# Reading a nanobody interface on a PKD domain-containing protein

The surface this nanobody covers is a patchwork of strands and loops, with prolines, aromatic rings and aliphatic side chains set among polar groups. It belongs to a PKD domain-containing protein from Pimelobacter, and the sequence shown may be only one domain of it.

Target: MRHTGAGGGGGDSPSASAPSAPAIILGAGACGAADGLADAIRGASEATFCPGTTPTQPTLTLADIRRAFAELPLPTPTLVIQPPDGVTLVNFDTNFYTAHTAPLTRTVTLLGQRVTIRATPAAYTWTYGDGAARTTADPGAPYPDLRVTHRYERKGVYRARLAVTYDGSYRVGQGGPWRAIPGRVTVAGAPQGLRAVEATPTLVGY

Starting nanobody: DVQLQESGGGLVQAGGSLRLSCAASGSILGMMNVGWWRQAPGKEREFVARIFNNGLSYLADSVKGRFTISIDSAENTLALQMNRLKPEDTAVYYCFAFRGRSYWGQGTQVTVSS

Structure prediction before any mutation:
Amino acid sequence: MRHTGAGGGGGDSPSASAPSAPAIILGAGACGAADGLADAIRGASEATFCPGTTPTQPTLTLADIRRAFAELPLPTPTLVIQPPDGVTLVNFDTNFYTAHTAPLTRTVTLLGQRVTIRATPAAYTWTYGDGAARTTADPGAPYPDLRVTHRYERKGVYRARLAVTYDGSYRVGQGGPWRAIPGRVTVAGAPQGLRAVEATPTLVGY
Amino acid sequence: DVQLQESGGGLVQAGGSLRLSCAASGSILGMMNVGWWRQAPGKEREFVARIFNNGLSYLADSVKGRFTISIDSAENTLALQMNRLKPEDTAVYYCFAFRGRSYWGQGTQVTVSS
């Protein structure tokens, strides 16, 4: 068994437990009399964020959120094949599953706002290496609860792999509702080798 | 947890026969597969034979035609009948079972004298 320990510590933790609510600026306070707009001196614009006008501030868009979701460091799925030693029989129900079934939640800062993104596994695509593939909602299960199986019809060496497709949801700030992120993200795992061998007919006794 | 206990090892002359047995604390018929591996001195453990839960078996090429693997369901034991033994079959033989995880016995010594 191999583990690649990637410590994904994002270093953006400003005193995380500080009770600062994220600031959502709503109708920006009074017009900023002191701000750059005083620039009749320089012939600056008349602009104008006063009465009935709020200062323009960056608006978080769904495109920003979708980009953040697509860039999340989602874990590489771990495919488990049973039998586990890389050998199965021709026409045997070879079992496939993953323990990677839990949603992952990450908080990022986008345009000065805290956005929490939740990536939820929604589909599992099993590629068996013999040209067959299957997409399921079920993550499979360890033997004896055979939920995702495949039979190889010929002896040979195959490379099987699992890809997980995630749905995304987000919320801005603390406590708001979850909203859908359009578009899914798929993460593919490394292929695993598997050899299918022909069974020897033998008397199974007793 | 499943505990596996091998028996039946010993010294035998080349050309002879020996029967290994493996008792299990859990049902052998409930395993995805059960089998035998062996390890000669200075070598890595190598596959010998397996029975899968569909009743079919797979044997290493080096032992096909000489070894037979079987289950005695009444005794809940796995057996390996070894015929026409060769000095190259000398090794510690390990019982193996798989159900969600792998289980190994402690091993039994087989020595084939020329």

Structures and outcomes are computed, not measured: effects on binding are predicted by evaluating modelled interfaces. Numbering is sequential along each chain and follows no antibody scheme.

At the start, the binder's CDR1 and CDR3 loops lie near target Q82, P83 and Y143, while CDR2 runs from target D85 and F92 across to V197 and T200. Each round edits the parent, the best design so far, and is compared with it.

## Round 1: M32L

Binder M32, in CDR1, lies against target Q82, P83, F92 and Y143. The edit swaps it for leucine.

Predicted binding is sharply reduced, and the parent stays. The variant cannot be placed reliably on the target, so its contacts are unknown. Leucine is also hydrophobic, but it is shorter and branched, and this site may need methionine's reach and flexibility.

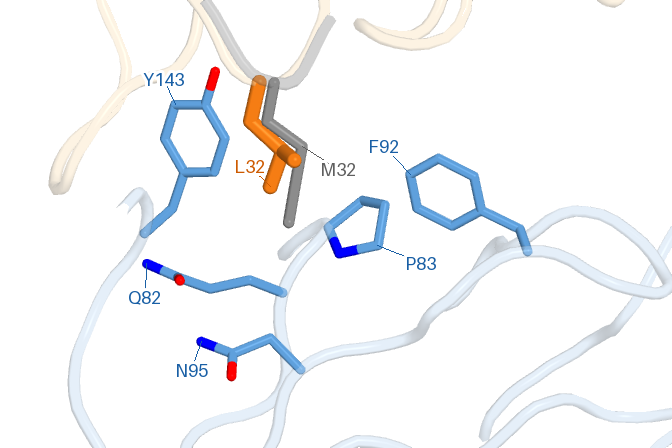
Binder M32L near target Q82, P83, F92 and Y143, with the old side chain gray, the new one orange and target residues blue. Each close-up shows one of several predicted models, with close polar atoms joined by dashes; only those that persist from model to model count as bonds in the text.

## Round 2: G55Y

Binder G55, in CDR2, has no lasting contact with the target. Tyrosine puts a large ring where there was no side chain.

The variant ranks far lower and is dropped. With its placement uncertain, contacts offer no explanation. Glycine allows backbone angles that other residues resist, so it may shape the loop for its neighbours.

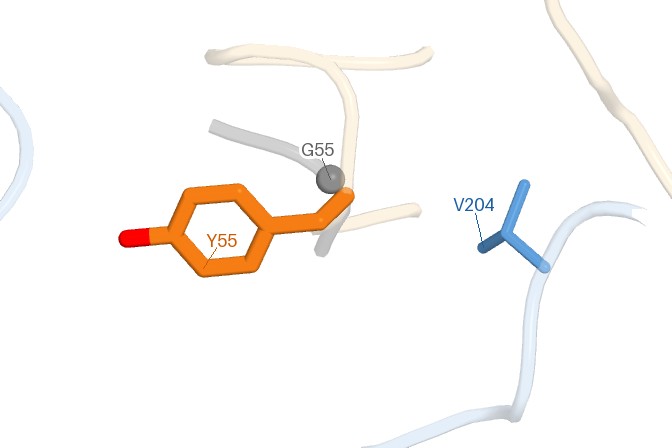
Binder G55Y, shown with target V204.

## Round 3: S57R

Binder S57, in CDR2, forms a backbone-to-backbone hydrogen bond with target T200, and also hydrogen-bonds to that residue's backbone and to target T202 by other means. Arginine is much longer and positively charged.

Predicted affinity rises, and S57R enters the parent. R57 keeps only the backbone pairing with T200. Nearby, binder L56 now meets target L89, the backbone of binder L59 bonds to T200, and framework residue K64 rests against T200, while binder F52 loses touch with target P83. Since arginine adds no contact of its own, the benefit may come from a small resettling of this segment.

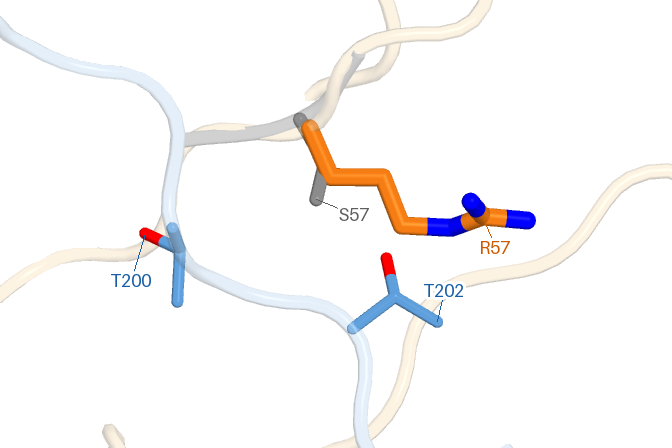
Binder S57R beside target T200 and T202.

## Round 4: M31N, F52Y and G100F

Binder M31, in CDR1, grazes target Y143, and G100, in CDR3, grazes target Q82 and Y143. F52, in CDR2, sits against target L89 and F92. The edits make position 31 polar, add a hydroxyl at 52 and put a ring at 100.

This is a much poorer predicted binder, with no dependable binding geometry, and the parent stands. A hydroxyl might be awkward among hydrophobic neighbours, or the new ring might lack room, but the edits cannot be judged separately.

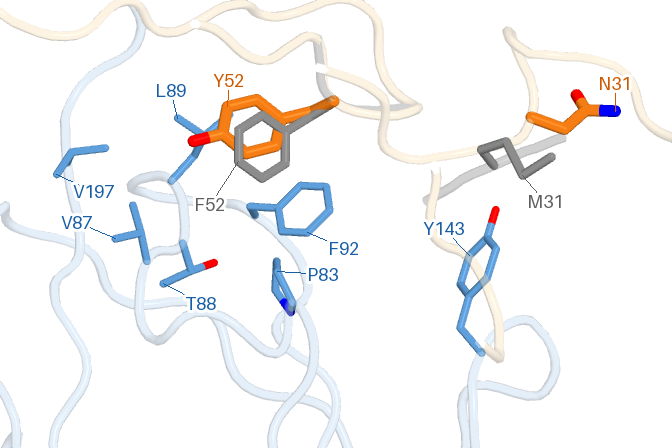
Binder F52Y and M31N, overlaid on the parent's pose, with target L89, F92 and Y143.

## Round 5: R50N

Binder R50, in CDR2, forms a salt bridge with target D85. Asparagine is shorter and neutral.

Predicted affinity falls steeply, so arginine stays. The variant has no convincing position on the target. Asparagine cannot balance the aspartate's charge and may not reach it, which suggests that the salt bridge anchors the complex.

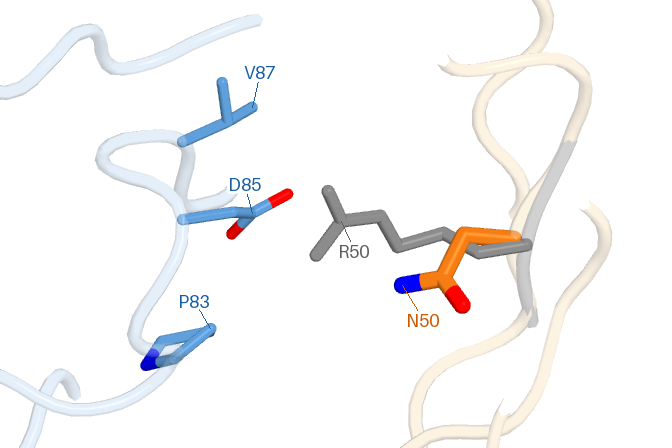
Binder R50N, overlaid on the parent's pose, with target P83, D85 and V87.

## Round 6: Y58H

Binder Y58, in CDR2, leans on target V197. Histidine offers a smaller, more polar ring.

The modelled interface improves, and Y58H is carried forward alongside S57R. H58 touches target L89 as well as V197. The compact ring may fit better against these two strand residues.

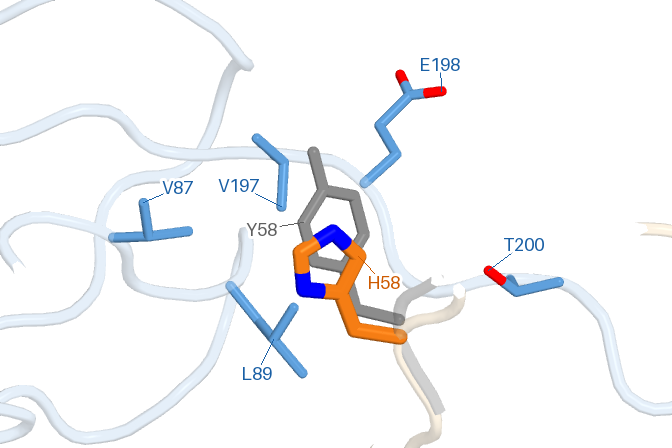
Binder Y58H among target V87, L89, V197 and T200.

## Round 7: M31L, R50N and G100Y

Binder M31 brushes target Y143, R50 pairs with target D85, and G100 lightly meets target Q82 and Y143. They become leucine, asparagine and tyrosine, respectively.

The design ranks far below the parent and is set aside, its binding mode unresolved. R50N was very damaging alone and could account for this result, so we learn little about the other edits.

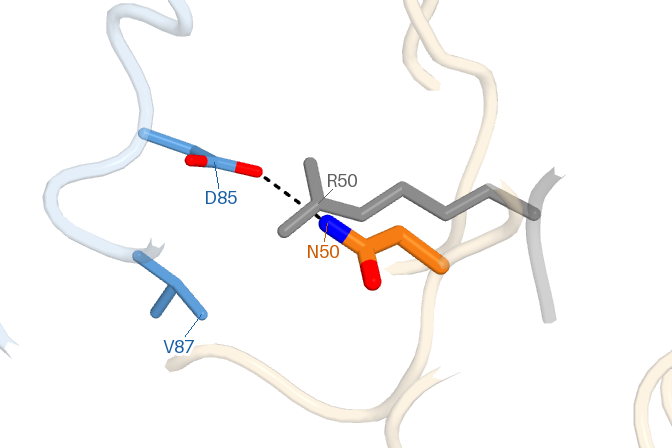
Binder R50N with target D85 and V87.

## Round 8: M32L, G55R and R57S

Binder M32 contacts target Q82, P83, F92 and Y143, G55 has no regular partner, and R57 pairs with target T200 through the backbone. The edits introduce leucine at 32 and arginine at 55, and restore serine at 57.

Predicted binding is greatly reduced, and none is kept. No trustworthy complex emerges. M32L alone did similar harm, and R57S undoes an earlier gain, so the effect of G55R remains unknown.

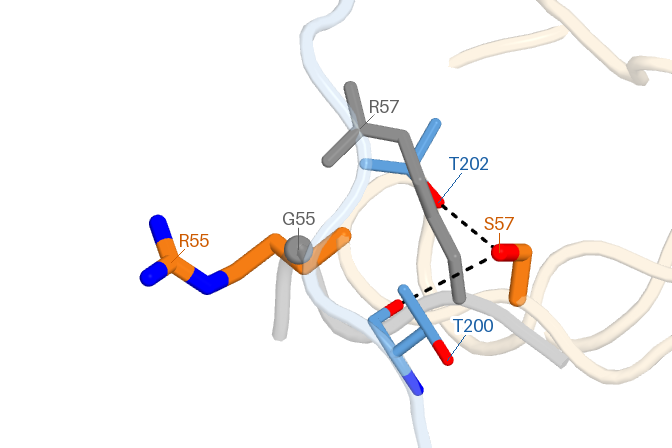
Binder R57S and G55R, shown with target T200 and T202.

## Round 9: M32T

Binder M32 spans target Q82, P83, F92 and Y143. This time it becomes threonine, which is small and polar.

The modelled interface deteriorates badly, leaving no well-defined pose, and methionine remains. Threonine and leucine differ in polarity, but both are branched and shorter than methionine. Shape and reach are therefore a likelier common explanation than hydrophobicity alone.

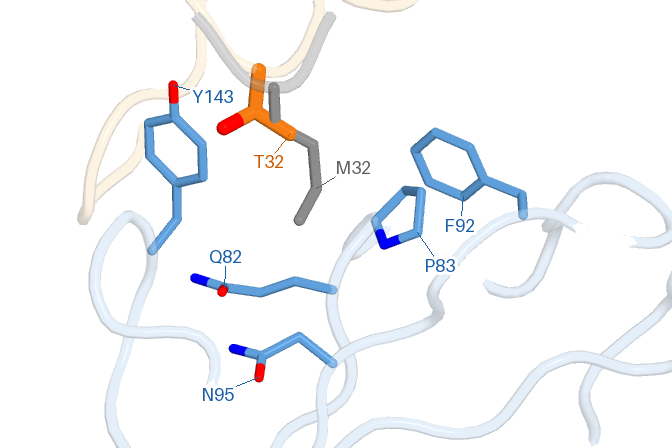
Binder M32T near target Q82, P83, F92 and Y143.

## Round 10: L56I

Binder L56, in CDR2, nestles against target L89 and A199. Isoleucine has the same size but branches closer to the backbone.

Predicted affinity falls, and the parent is retained. I56 keeps both partners, and binder G100 gains a backbone pairing with target Y143. However, binder L59 loses both its hydrogen bond and its packing with target T200. The shifted branch may nudge this segment out of position, so an edit can preserve its own contacts and still cost a neighbour's.

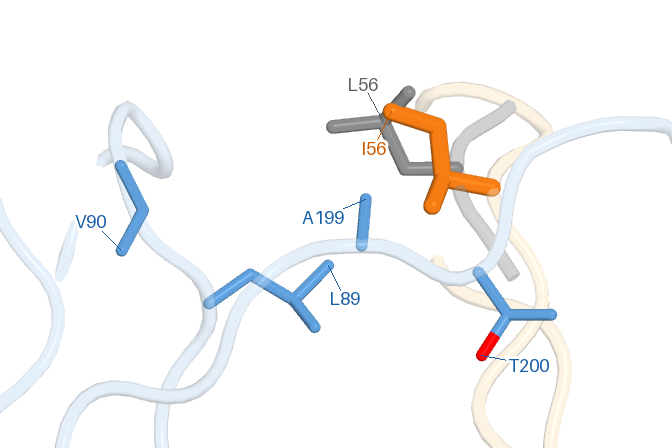
Binder L56I with target L89, A199 and T200.

## Round 11: N53Y, N54W and F98N

In CDR2, binder N53 hydrogen-bonds to target Y143 and N54 rests on target F92. In CDR3, F98 contacts target Q82 and P84. The asparagines become large aromatics, and the phenylalanine becomes asparagine.

The combination is a far poorer predicted binder and goes no further. It cannot be positioned with confidence. Crowding in CDR2, loss of the hydrogen bond and loss of hydrophobic surface at 98 are all possible causes.

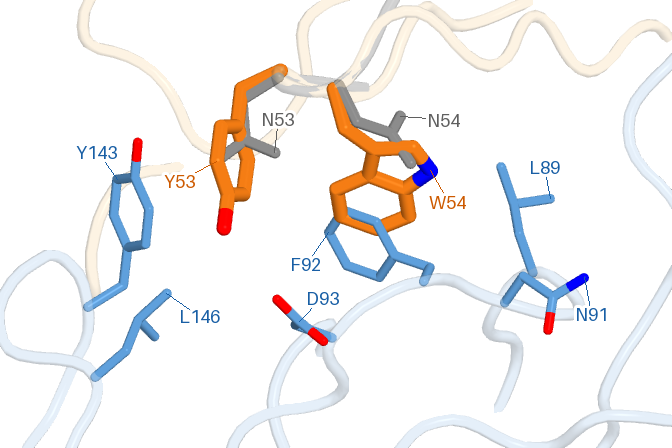
Binder N54W and N53Y, overlaid on the parent's pose, with target F92, D93 and Y143.

## Round 12: L56K, R57K and H58F

Binder L56 touches target L89 and A199, R57 pairs with the backbone of target T200, and H58 touches target L89 and V197. The first two become lysine and the third phenylalanine.

Predicted binding drops a long way, and the parent holds. The variant's placement is unclear. A charge at 56 seems ill-suited to its nonpolar partners, but no round tests any of these edits alone.

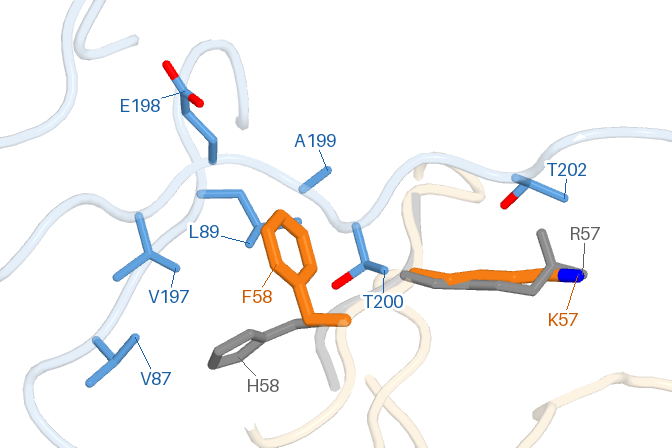
Binder H58F and R57K, overlaid on the parent's pose, with target L89, V197 and T200.

## Round 13: L59Y

Binder L59, in CDR2, lies against target T200 and hydrogen-bonds to it through the backbone. Tyrosine is bulkier and aromatic.

The variant ranks lower, so leucine stays. Y59 still touches T200, but the hydrogen bond is gone, as it was with L56I. The ring may hold the binder's backbone away from its partner.

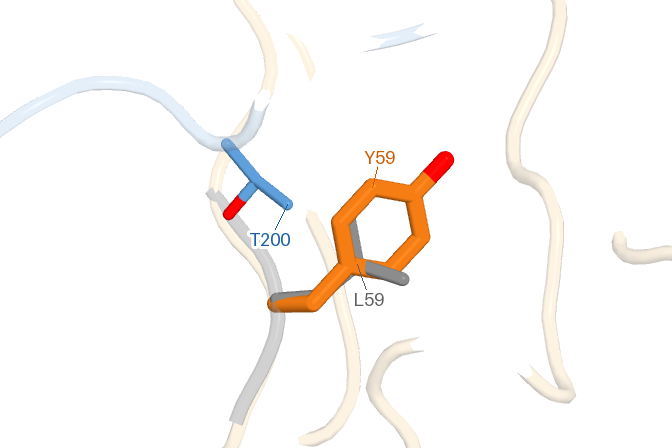
Binder L59Y beside target T200.

## Round 14: F52M

In the current parent, binder F52 contacts target P83, L89 and F92. Methionine is hydrophobic too, but flexible and without a ring.

Predicted affinity falls sharply, and the edit is discarded. No reliable pose is available to inspect. A flat, rigid ring probably fills this hydrophobic patch in a way that a thin chain cannot.

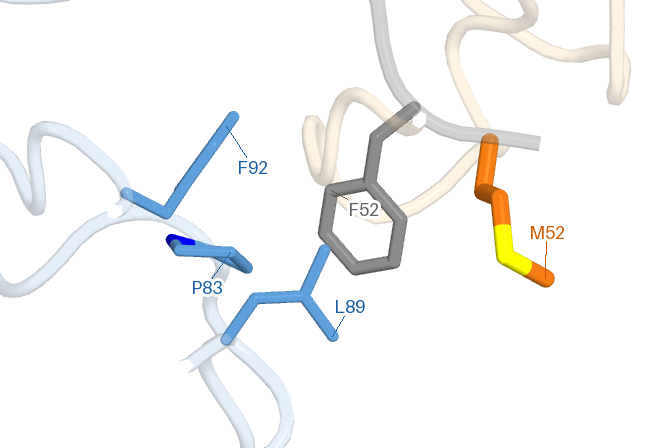
Binder F52M among target P83, L89 and F92.

## Round 15: N54Y

Binder N54 rests against target F92. Tyrosine puts a ring in place of its small amide.

The modelled interface deteriorates severely, with no settled arrangement, and N54 is retained. An aromatic neighbour does not guarantee useful stacking: there may be too little room, or asparagine may support the loop's turn. Either idea would also fit N54W in round 11, although other edits came with it.

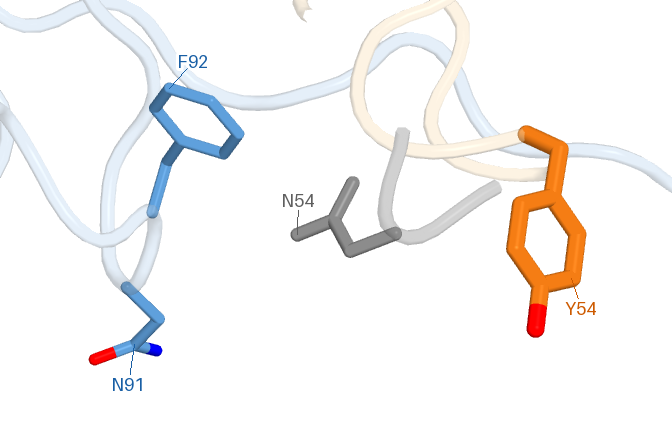
Binder N54Y, overlaid on the parent's pose, with target N91 and F92.

## Round 16: N33L, F98L and R101G

Binder N33, in CDR1, only skims target P83. In CDR3, F98 contacts target Q82 and P84, while R101 has no consistent partner. Positions 33 and 98 become leucine, and 101 becomes glycine.

Predicted binding is improved, and all three edits are kept. L33 sits against target P83, L98 meets P83 and P84, and G101 stays clear of the target. The backbones of binder R99 and G100 gain hydrogen bonds to target Q82, and G100 also pairs with the backbone of target Y143. Binder M32 gives up its contact with P83.

Leucines suit the nonpolar proline rings, and a smaller residue at 98 or a flexible one at 101 may let CDR3 settle closer. No single edit can be given the credit.

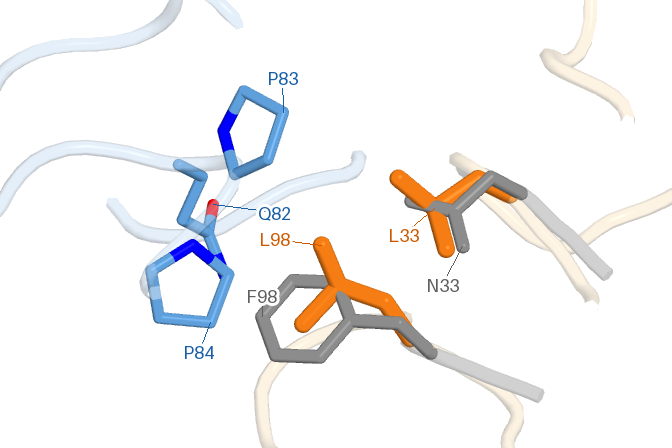
Binder F98L and N33L with target Q82, P83 and P84.

## What this target wants from a binder

The best design carries N33L, S57R, Y58H, F98L and R101G. It ranks far higher than the start, and its interface is predicted with confidence.

Final nanobody: DVQLQESGGGLVQAGGSLRLSCAASGSILGMMLVGWWRQAPGKEREFVARIFNNGLRHLADSVKGRFTISIDSAENTLALQMNRLKPEDTAVYYCFALRGGSYWGQGTQVTVSS

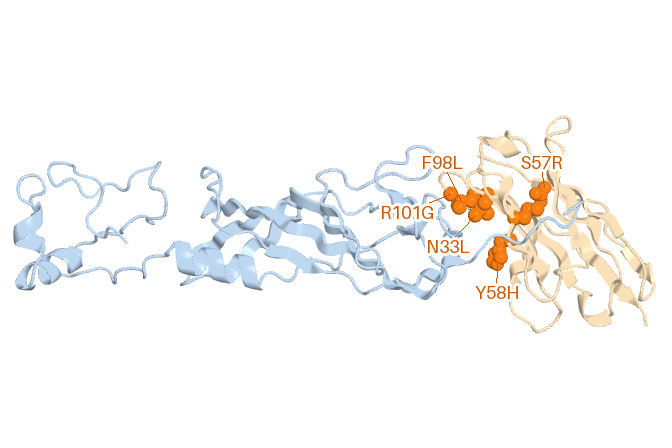
The final complex, with the target pale blue, the binder pale orange and side chains that differ from the start as orange spheres.

Around target F92, the predictions favor a long, unbranched methionine at binder position 32, a phenylalanine ring at 52 and a small asparagine at 54. They favor arginine's reach and positive charge at 50, opposite target D85. Glycine is preferred to tyrosine at 55, perhaps for loop shape.

Along target L89, V197, A199 and T200, they favor leucine at binder 56, arginine at 57, compact histidine at 58 and leucine at 59, with the backbones of 57 and 59 bonded to T200. At the target's P83 and P84, they favor leucines at binder 33 and 98 together with glycine at 101, supported only as a set. In that arrangement, the CDR3 backbone bonds to target Q82 and Y143, and binder G30 and N53 also bond to Y143.

The predictions argue against shortening binder 32, removing the charge at 50 or the ring at 52, adding bulky rings at 54 or 55, and edits at 56 or 59 that loosen the hold on target T200.